Substitutions in an antibody Fv against a bacterial flagellar protein

The target is a bacterial flagellar protein, possibly a single domain of it. The site is made mostly of beta strands, with adjoining loops and a little helix, so it offers both backbone hydrogen bonds and side-chain surfaces.

Target sequence: MLIELTRVDKSKIYINFYQIEMVEQKVNTVIRMMNEVMYIVLETPEEINQKIKEKMKEFVDFLLEEKDGREKV

Starting antibody Fv: VH: QVQLVQSGAEVKKPGSSVKVSCKSSGGTFSNLVISWVRQAPGQGLDWMGGIDVKQEVLAYAQKFQGRVTISADIFSNTAYMELNSLTSEDTAVYFCARVSYRGGSSFMDVWGQGTTVTVSS VL: QSALTQPPAVSGTPGQRVTISCSGSDSFIEYLSINWYQQFPGTAPKLLIYSNNKRPSVVPDRFSGSKSGTSASLAISGLQSEDEAEYYCAASGHDPFLVVFGGGTQLTVL

Co-folded model of the target and the binder:
Amino acid sequence: MLIELTRVDKSKIYINFYQIEMVEQKVNTVIRMMNEVMYIVLETPEEINQKIKEKMKEFVDFLLEEKDGREKV
Amino acid sequence: QVQLVQSGAEVKKPGSSVKVSCKSSGGTFSNLVISWVRQAPGQGLDWMGGIDVKQEVLAYAQKFQGRVTISADIFSNTAYMELNSLTSEDTAVYFCARVSYRGGSSFMDVWGQGTTVTVSS
Amino acid sequence: QSALTQPPAVSGTPGQRVTISCSGSDSFIEYLSINWYQQFPGTAPKLLIYSNNKRPSVVPDRFSGSKSGTSASLAISGLQSEDEAEYYCAASGHDPFLVVFGGGTQLTVL
């Protein structure tokens, strides 16, 4: 379950949000992973949370479509 | 100790793609952090992207965003870098390297031998 | 164009001490560590110095590094003909993928 975030140099990073240990807003947002690695991103904690919610909604919608067994055209 | 062995040299036509492999031996592949760095003839080192296998993190340099795909296969202990839409400016030696941590700082301490990719028009 | 500037070339004679400078143009370099890589023609880079001044056990102690603020230096004492190579400084920190390479310095042993 990856979310796309933007690092301070404008490059893109894809993070498995299940592996995030902590998110802290300072000047920019600091993400600490379980292995001590820290990423500094431009998105706010609120924006990160919104991206997580959107990704989880996509997964739930996928499961509900598969449960119904309906094919999309 | 950890060793990285890359796939062999490739000659490609413009517009095609290349996929370079980086097979690790020694150590535990699922704990590796792998960066990809290229070097055009007579030029310096150019970071392309990387993967943290354990934490499932992928990062790409802005210059290569949209053209590069980095992946790992834990069953074969192999990392991959695929570069699409090749031009002659992609002619370079491509390296994989293990990133290690100490004291809150990172460095590339094990390097693959390099893979020469030549894009001829 | 790099945030780390190295002289393009440095030369010395066997037995001398030479230094290679690495100057950061951005203040954030102050908060990063400097690594040094040695590269012989046709080969992969090799880690020479990490975390400003630390050496891997396989690297001779005649190689040393230092950093002050945004400036760093690699020193090679007892220069040998085998030291003729390209040398790169790089800045990095907690983010393993935020790596800034210097442009490289060709060391010639006369």
């Amino acid at each position: 379950m990856l979310i796309e975030l933007t690092r301070v140099d404008k490059s893109k990073i894809y993070i498995n949000f299940y592996q995030i240990e902590m998110v802290e807003q300072k000047v920019n947002t600091v993400i600490r992973m379980m292995n001590e690695v820290m990423y500094i991103v431009l998105e706010t904690p609120e924006e990160i949370n919104q991206k997580i919610k959107e990704k989880m909604k996509e997964f739930v919608d996928f499961l509900l479509e598969e449960k119904d067994g309906r094919e999309k055209v | 100790q950890v060793q990285l062995v890359q796939s062999g040299a490739e000659v490609k036509k413009p517009g095609s793609s290349v996929k370079v492999s980086c097979k690790s031996s020694g150590g535990t592949f699922s704990n590796l952090v792998i960066s990809w760095v290229r070097q055009a003839p007579g030029q310096g080192l150019d970071w392309m992207g990387g993967i943290d296998v354990k934490q499932e993190v992928l990062a790409y340099a802005q210059k290569f965003q949209g053209r590069v795909t980095i992946s790992a296969d834990i069953f074969s202990n192999t990392a991959y870098m695929e570069l699409n839409s090749l031009t002659s400016e992609d002619t370079a030696v491509y390296f994989c390297a293990r990133v290690s941590y100490r004291g809150g700082s990172s460095f590339m301490d094990v390097w693959g031998q390099g893979t020469t990719v030549t894009v001829s028009s | 164009q790099s945030a780390l500037t190295q002289p393009p070339a440095v030369s010395g004679t066997p037995g001398q001490r030479v230094t290679i400078s690495c100057s950061g143009s951005d203040s954030f370099i102050e908060y990063l560590s400097i690594n040094w890589y040695q590269q012989f023609p046709g080969t992969a880079p090799k880690l020479l110095i990490y975390s400003n001044n630390k050496r891997p056990s396989v690297v001779p102690d005649r190689f040393s590094g230092s950093k002050s603020g945004t400036s760093a230096s690699l020193a090679i004492s007892g220069l040998q003909s085998e030291d003729e190579a390209e040398y790169y400084c790089a800045a990095s920190g907690h983010d393993p993928f935020l790596v800034v390479f210097g442009g490289g310095t060709q060391l010639t042993v006369l």

All structures here are computed, and every change in binding is an estimate drawn from them that no experiment has checked. Antibody residues carry H: for the heavy chain or L: for the light chain, and residues without a prefix belong to the target. Numbering runs sequentially along each chain and follows no antibody scheme.

In the starting model, CDR-H2 and the framework after it run along a target strand, with H:Glu56, H:Leu58 and H:Tyr60 making backbone hydrogen bonds to Asn16, Tyr14 and Lys12. H:Val57 sits against Ile13, Ile15 and Tyr39. CDR-L3 covers Val37 to Tyr39 and forms a salt bridge from L:Asp95 to Arg7, while H:Tyr101 of CDR-H3 meets Val37. Each mutant is built from and compared with the reference, meaning the best design so far.

The first mutant combines H:Q55M and H:E56G in CDR-H2, and predicted affinity rises. H:Gln55 hydrogen bonds to the Met34 backbone and touches Asn35. Methionine gives up that bond but lies across Gln19, Met33, Met34 and Asn35, a patch that plausibly suits a flexible, nonpolar side chain. H:Gly56 loses the glutamate's side-chain contacts with Asn16 while keeping the backbone bond, and L:Phe97 gains contact with Tyr39. This comparison cannot divide the credit, and both substitutions enter the reference.

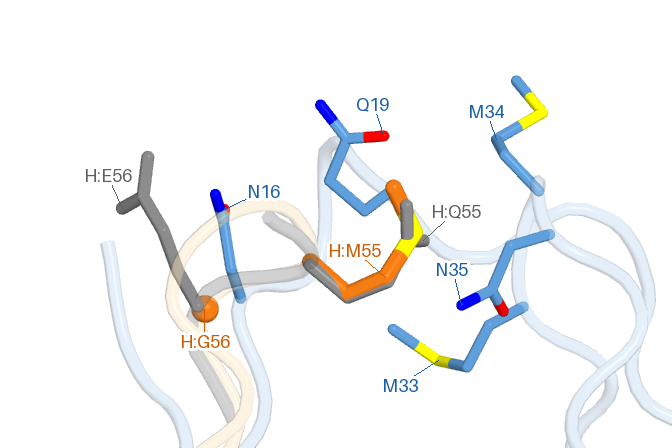
H:Q55M and H:E56G beside Asn16, Gln19 and Met33 to Asn35, with old side chains gray, new ones orange and target residues blue. Dashes in these pictures mark polar contacts in a single prediction; some don't hold up in repeat predictions, and the text doesn't count them.

With H:M55L and L:D95S, predicted affinity falls sharply. The antibody has no reliable placement in the model, so only the old contacts can guide us. Serine cannot reproduce the salt bridge from L:Asp95 to Arg7, and branched leucine may fit the Met33 patch less well than methionine. Either could be responsible, and neither is kept.

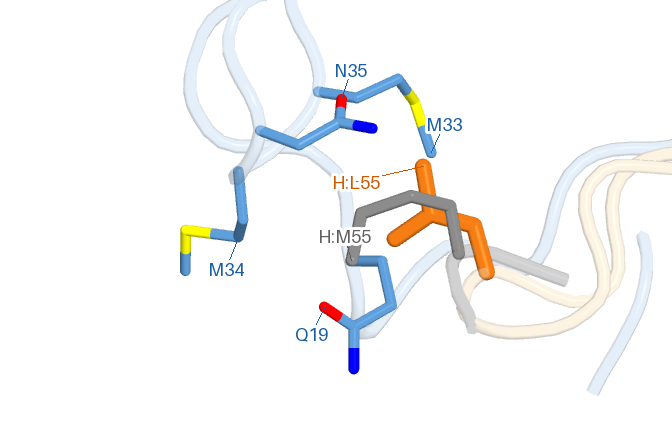
H:M55L overlaid on the reference pose, near Gln19, Met33, Met34 and Asn35.

L:P96R, alone in CDR-L3, brings a large fall in predicted affinity. The proline rests against Val37 and Tyr39, whereas the arginine mutant has no dependable binding geometry. A long, charged side chain is probably a poor match for this largely nonpolar surface, where it would have to shed water with little in return.

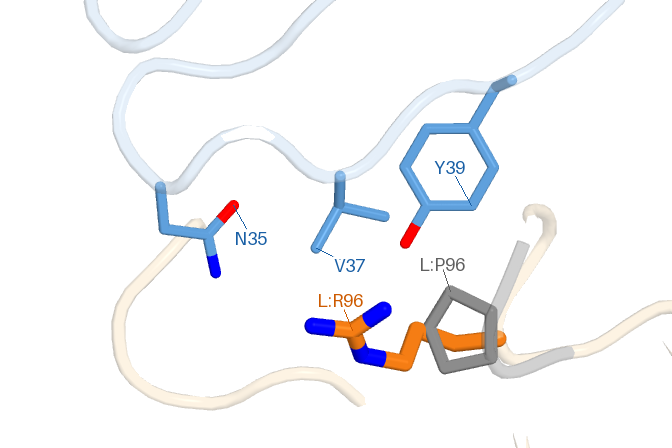
L:P96R with Asn35, Val37 and Tyr39.

Pairing H:L58W with L:D95W makes predicted affinity fall steeply. In the reference, H:Leu58 lies against Tyr14 and pairs with its backbone, while L:Asp95 engages Arg7 and Tyr39. The mutant's contacts are uncertain, but two indole rings could crowd these positions, and the charge that complements Arg7 is gone.

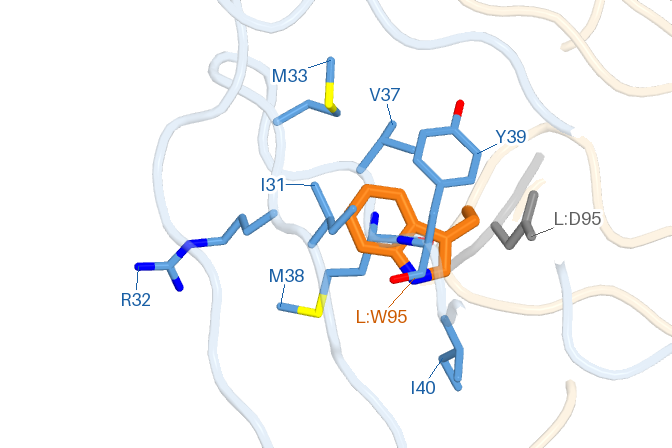
L:D95W superimposed on the reference pose, with target residues including Met33, Val37, Met38 and Tyr39.

Next come H:K54V and L:H94Y, and predicted affinity falls. In CDR-H2, lysine and valine both only graze Gln19. In CDR-L3, tyrosine leans on Met38 as histidine does. These similar contacts do not explain the loss, and the reference stays as it is.

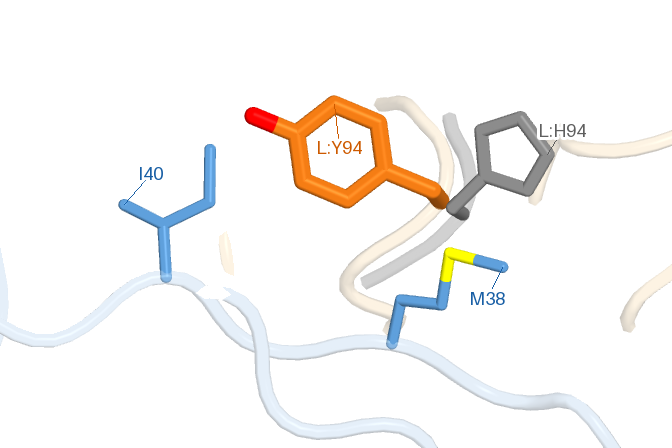
L:H94Y next to Met38 and Ile40.

For H:L58E with L:D95F, the fall in predicted affinity is large, and the model cannot place the antibody with confidence. Glutamate puts a charge where leucine covers the Tyr14 ring, and phenylalanine removes the charge facing Arg7. Each seems a chemical mismatch, although their effects cannot be separated.

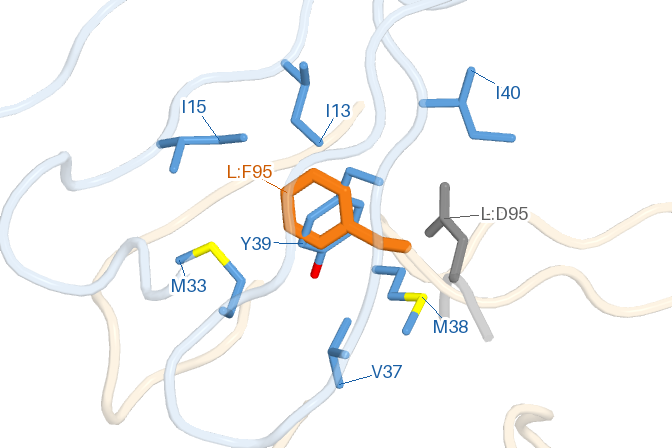
L:D95F laid onto the reference pose, with Ile13, Ile15, Met33 and Val37 to Ile40.

H:M55E and H:L58T change CDR-H2 at two points, and predicted affinity falls a long way. No trustworthy complex emerges, even though L:Asp95 is retained. Glutamate probably suits the methionine-rich patch poorly, and the shorter, more polar threonine may cover Tyr14 less well than leucine.

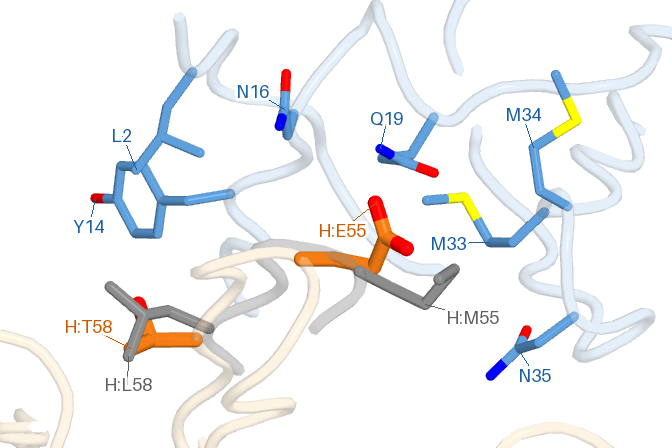
H:M55E and H:L58T on the reference pose, with Tyr14, Asn16, Gln19 and Met33 to Asn35.

Two tyrosines, H:M55Y and L:H94Y, give a steep fall in predicted affinity. The original residues touch the Met33 patch and Met38 respectively, and the new contacts cannot be assigned reliably. A rigid ring may be unable to follow the surface as H:Met55 does, but the light-chain substitution may also contribute.

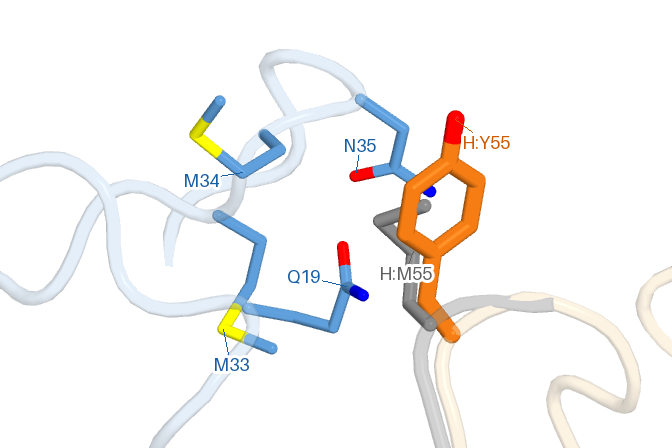
H:M55Y alongside Gln19, Met33, Met34 and Asn35.

When H:V53T is combined with L:P96L, predicted affinity rises. Neither H:Val53 nor H:Thr53, in CDR-H2, has a lasting contact with the target. L:Leu96 keeps the proline's contact with Val37 and loses the one with Tyr39, while neighboring L:Asp95 recovers a backbone hydrogen bond to Met38 seen in the starting model. Removing the proline ring may let the loop settle against the strand while staying nonpolar, which arginine would not achieve. Neither substitution is tested alone, and both are carried forward.

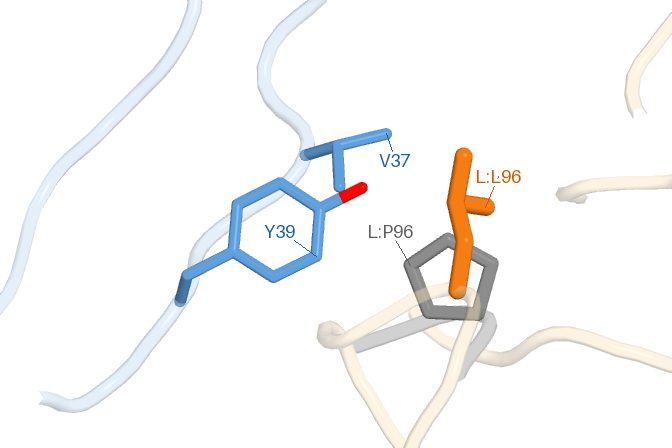
L:P96L beside Val37 and Tyr39.

On this reference, H:L58N with H:Y101K makes predicted affinity fall. Asparagine keeps both the backbone bond and the side-chain contact with Tyr14, and lysine still reaches Val37 from CDR-H3. Both are more polar than the residues they replace, so they may be poorer partners for those surfaces. The mutant also loses a backbone hydrogen bond that the reference makes between L:His94 and Met38.

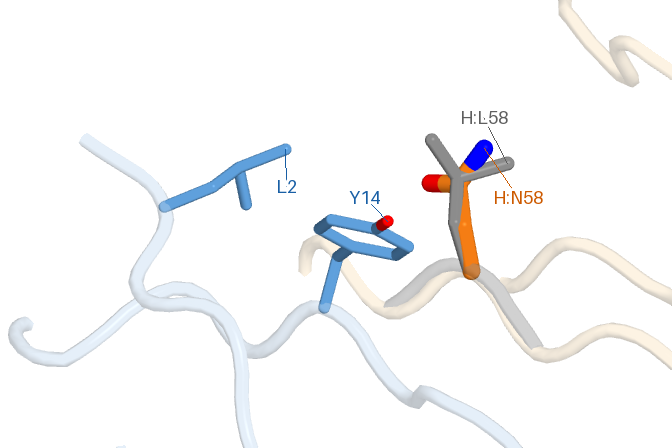
H:L58N with Leu2 and Tyr14.

H:M55Q restores the starting residue at that position, and predicted affinity falls sharply. Glutamine regains its hydrogen bond to the Met34 backbone and still touches Asn35, but the methionine's contacts with Gln19 and Met33 disappear, as does that of L:Phe97 with Tyr39. This single substitution isolates the value of H:Met55 in the current reference. Broad surface contact appears to be worth more here than a hydrogen bond that must compete with water.

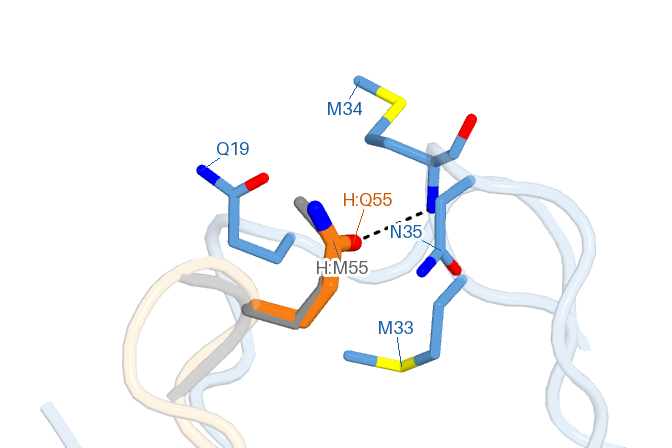
H:M55Q among Gln19, Met33, Met34 and Asn35.

The mutant carrying H:L58F and L:D95M shows a large fall in predicted affinity and has no well-defined position on the target. Phenylalanine is nonpolar like leucine but presents a different shape to Tyr14. Methionine might still reach Tyr39, yet it cannot form a salt bridge with Arg7, a shortcoming shared with the serine, tryptophan and phenylalanine tried there.

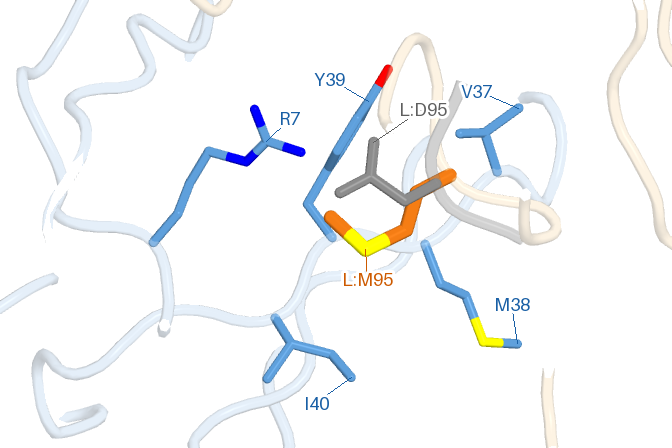
L:D95M overlaid on the reference pose, near Arg7 and Val37 to Ile40.

With L:H94Y and L:D95E side by side in CDR-L3, predicted affinity falls. Glutamate preserves the Arg7 salt bridge, the Met38 backbone bond and the Tyr39 contact, and adds a hydrogen bond to the Ile40 backbone. Tyrosine, however, loses the histidine's backbone bond to Met38 and only brushes Val37 and Met38, while L:Phe97 loses Tyr39. Keeping the charge may be why this loss is milder than with the other L:Asp95 replacements, though the accompanying substitutions differ.

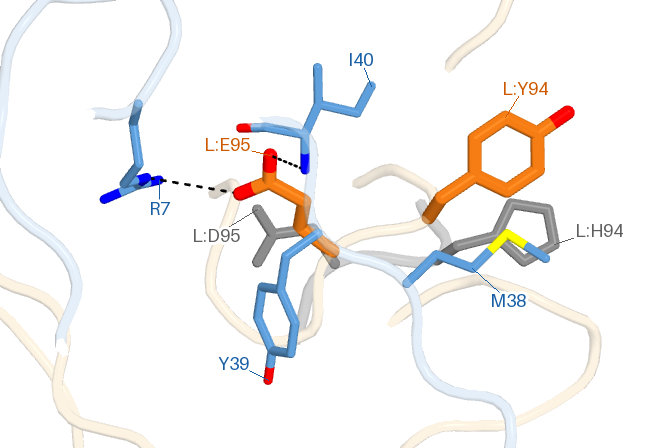
L:H94Y and L:D95E with Arg7, Met38, Tyr39 and Ile40.

H:D52E lengthens a CDR-H2 side chain by one methylene, and predicted affinity falls steeply. The aspartate makes only marginal contact with Asn35 in the reference, and glutamate has no persistent target contact. Although H:Met55 gains contact with Met34, hydrogen bonds are lost from H:Gln62 to Asp9, L:His94 to Met38 and L:Phe97 to Arg7. Such scattered changes suggest that the short aspartate helps set how the whole antibody sits.

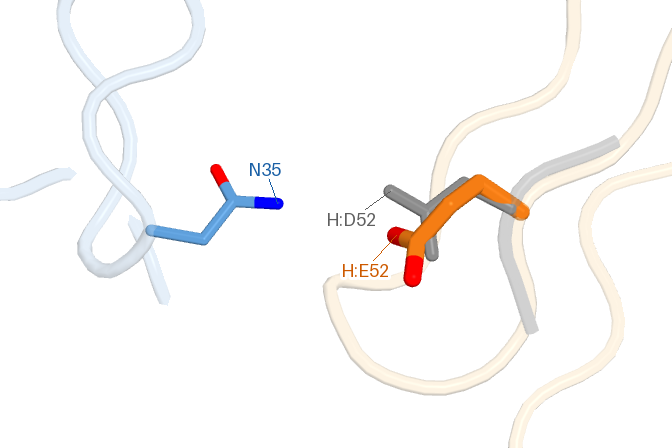
H:D52E near Asn35.

H:R102E reverses a charge in CDR-H3, and predicted affinity rises. Neither side chain touches the target consistently, so the contacts offer no explanation. Longer-range electrostatics or a change in the loop's preferred shape are possibilities only. The substitution joins the reference.

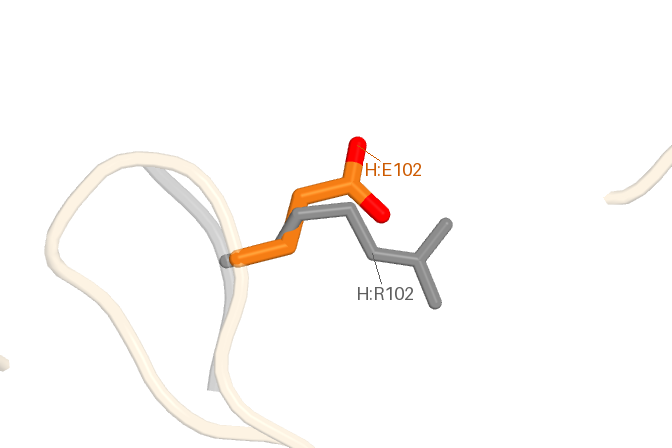
H:R102E, with no target residue close enough to be drawn.

Combining H:V57Q and L:L98Q makes predicted affinity fall greatly and leaves the binding geometry unresolved. H:Val57 nestles against Ile13 and Tyr39, whereas L:Leu98 of CDR-L3 only skims Arg7. Putting a longer, polar amide into the valine's nonpolar niche seems the likelier cause, but the pair does not prove it. Neither substitution is kept.

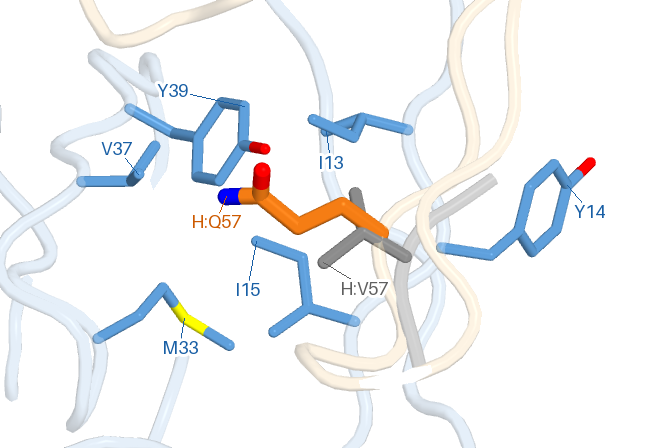
H:V57Q on the reference pose, with Ile13, Tyr14, Ile15, Met33, Val37 and Tyr39.

The best design overall carries H:V53T, H:Q55M, H:E56G, H:R102E and L:P96L. Its predicted affinity is far above that of the starting antibody, and its interface is modeled with moderate confidence.

Final sequence: VH: QVQLVQSGAEVKKPGSSVKVSCKSSGGTFSNLVISWVRQAPGQGLDWMGGIDTKMGVLAYAQKFQGRVTISADIFSNTAYMELNSLTSEDTAVYFCARVSYEGGSSFMDVWGQGTTVTVSS VL: QSALTQPPAVSGTPGQRVTISCSGSDSFIEYLSINWYQQFPGTAPKLLIYSNNKRPSVVPDRFSGSKSGTSASLAISGLQSEDEAEYYCAASGHDLFLVVFGGGTQLTVL

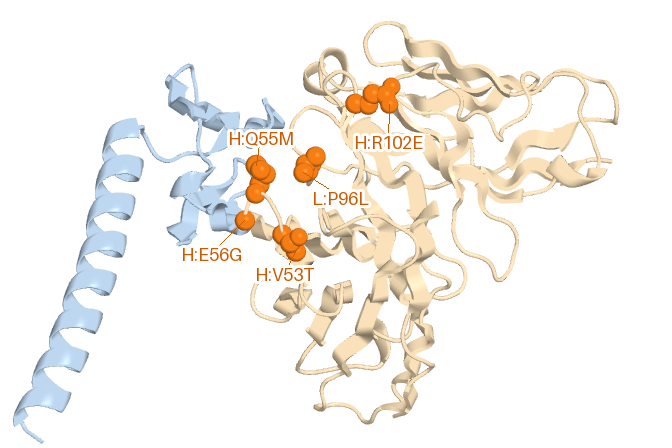
The whole final complex, with the target pale blue, the antibody pale orange and the side chains that differ from the start as orange spheres.

Against this target, the predictions favor a binder that pairs with exposed backbone in two places: H:Gly56 and H:Leu58 with Asn16 and Tyr14, and L:His94 and L:Asp95 with Met38. Around those bonds they favor nonpolar side chains of modest size. The clearest case is flexible H:Met55 across Gln19, Met33 and Asn35. Paired substitutions also point to H:Val57 against Ile13 and Tyr39, H:Leu58 against Tyr14, and L:Leu96 against Val37, which aromatic H:Tyr101 also covers.

The predictions further favor an acidic side chain facing Arg7, supplied by L:Asp95, along with the short H:Asp52 and an acidic H:Glu102, although those two make little or no direct contact. They argue against charged or strongly polar residues on the nonpolar patches, and against larger aromatic rings in place of H:Met55, H:Leu58, L:His94 or L:Asp95, with the caution that the evidence on those rings comes entirely from double mutants.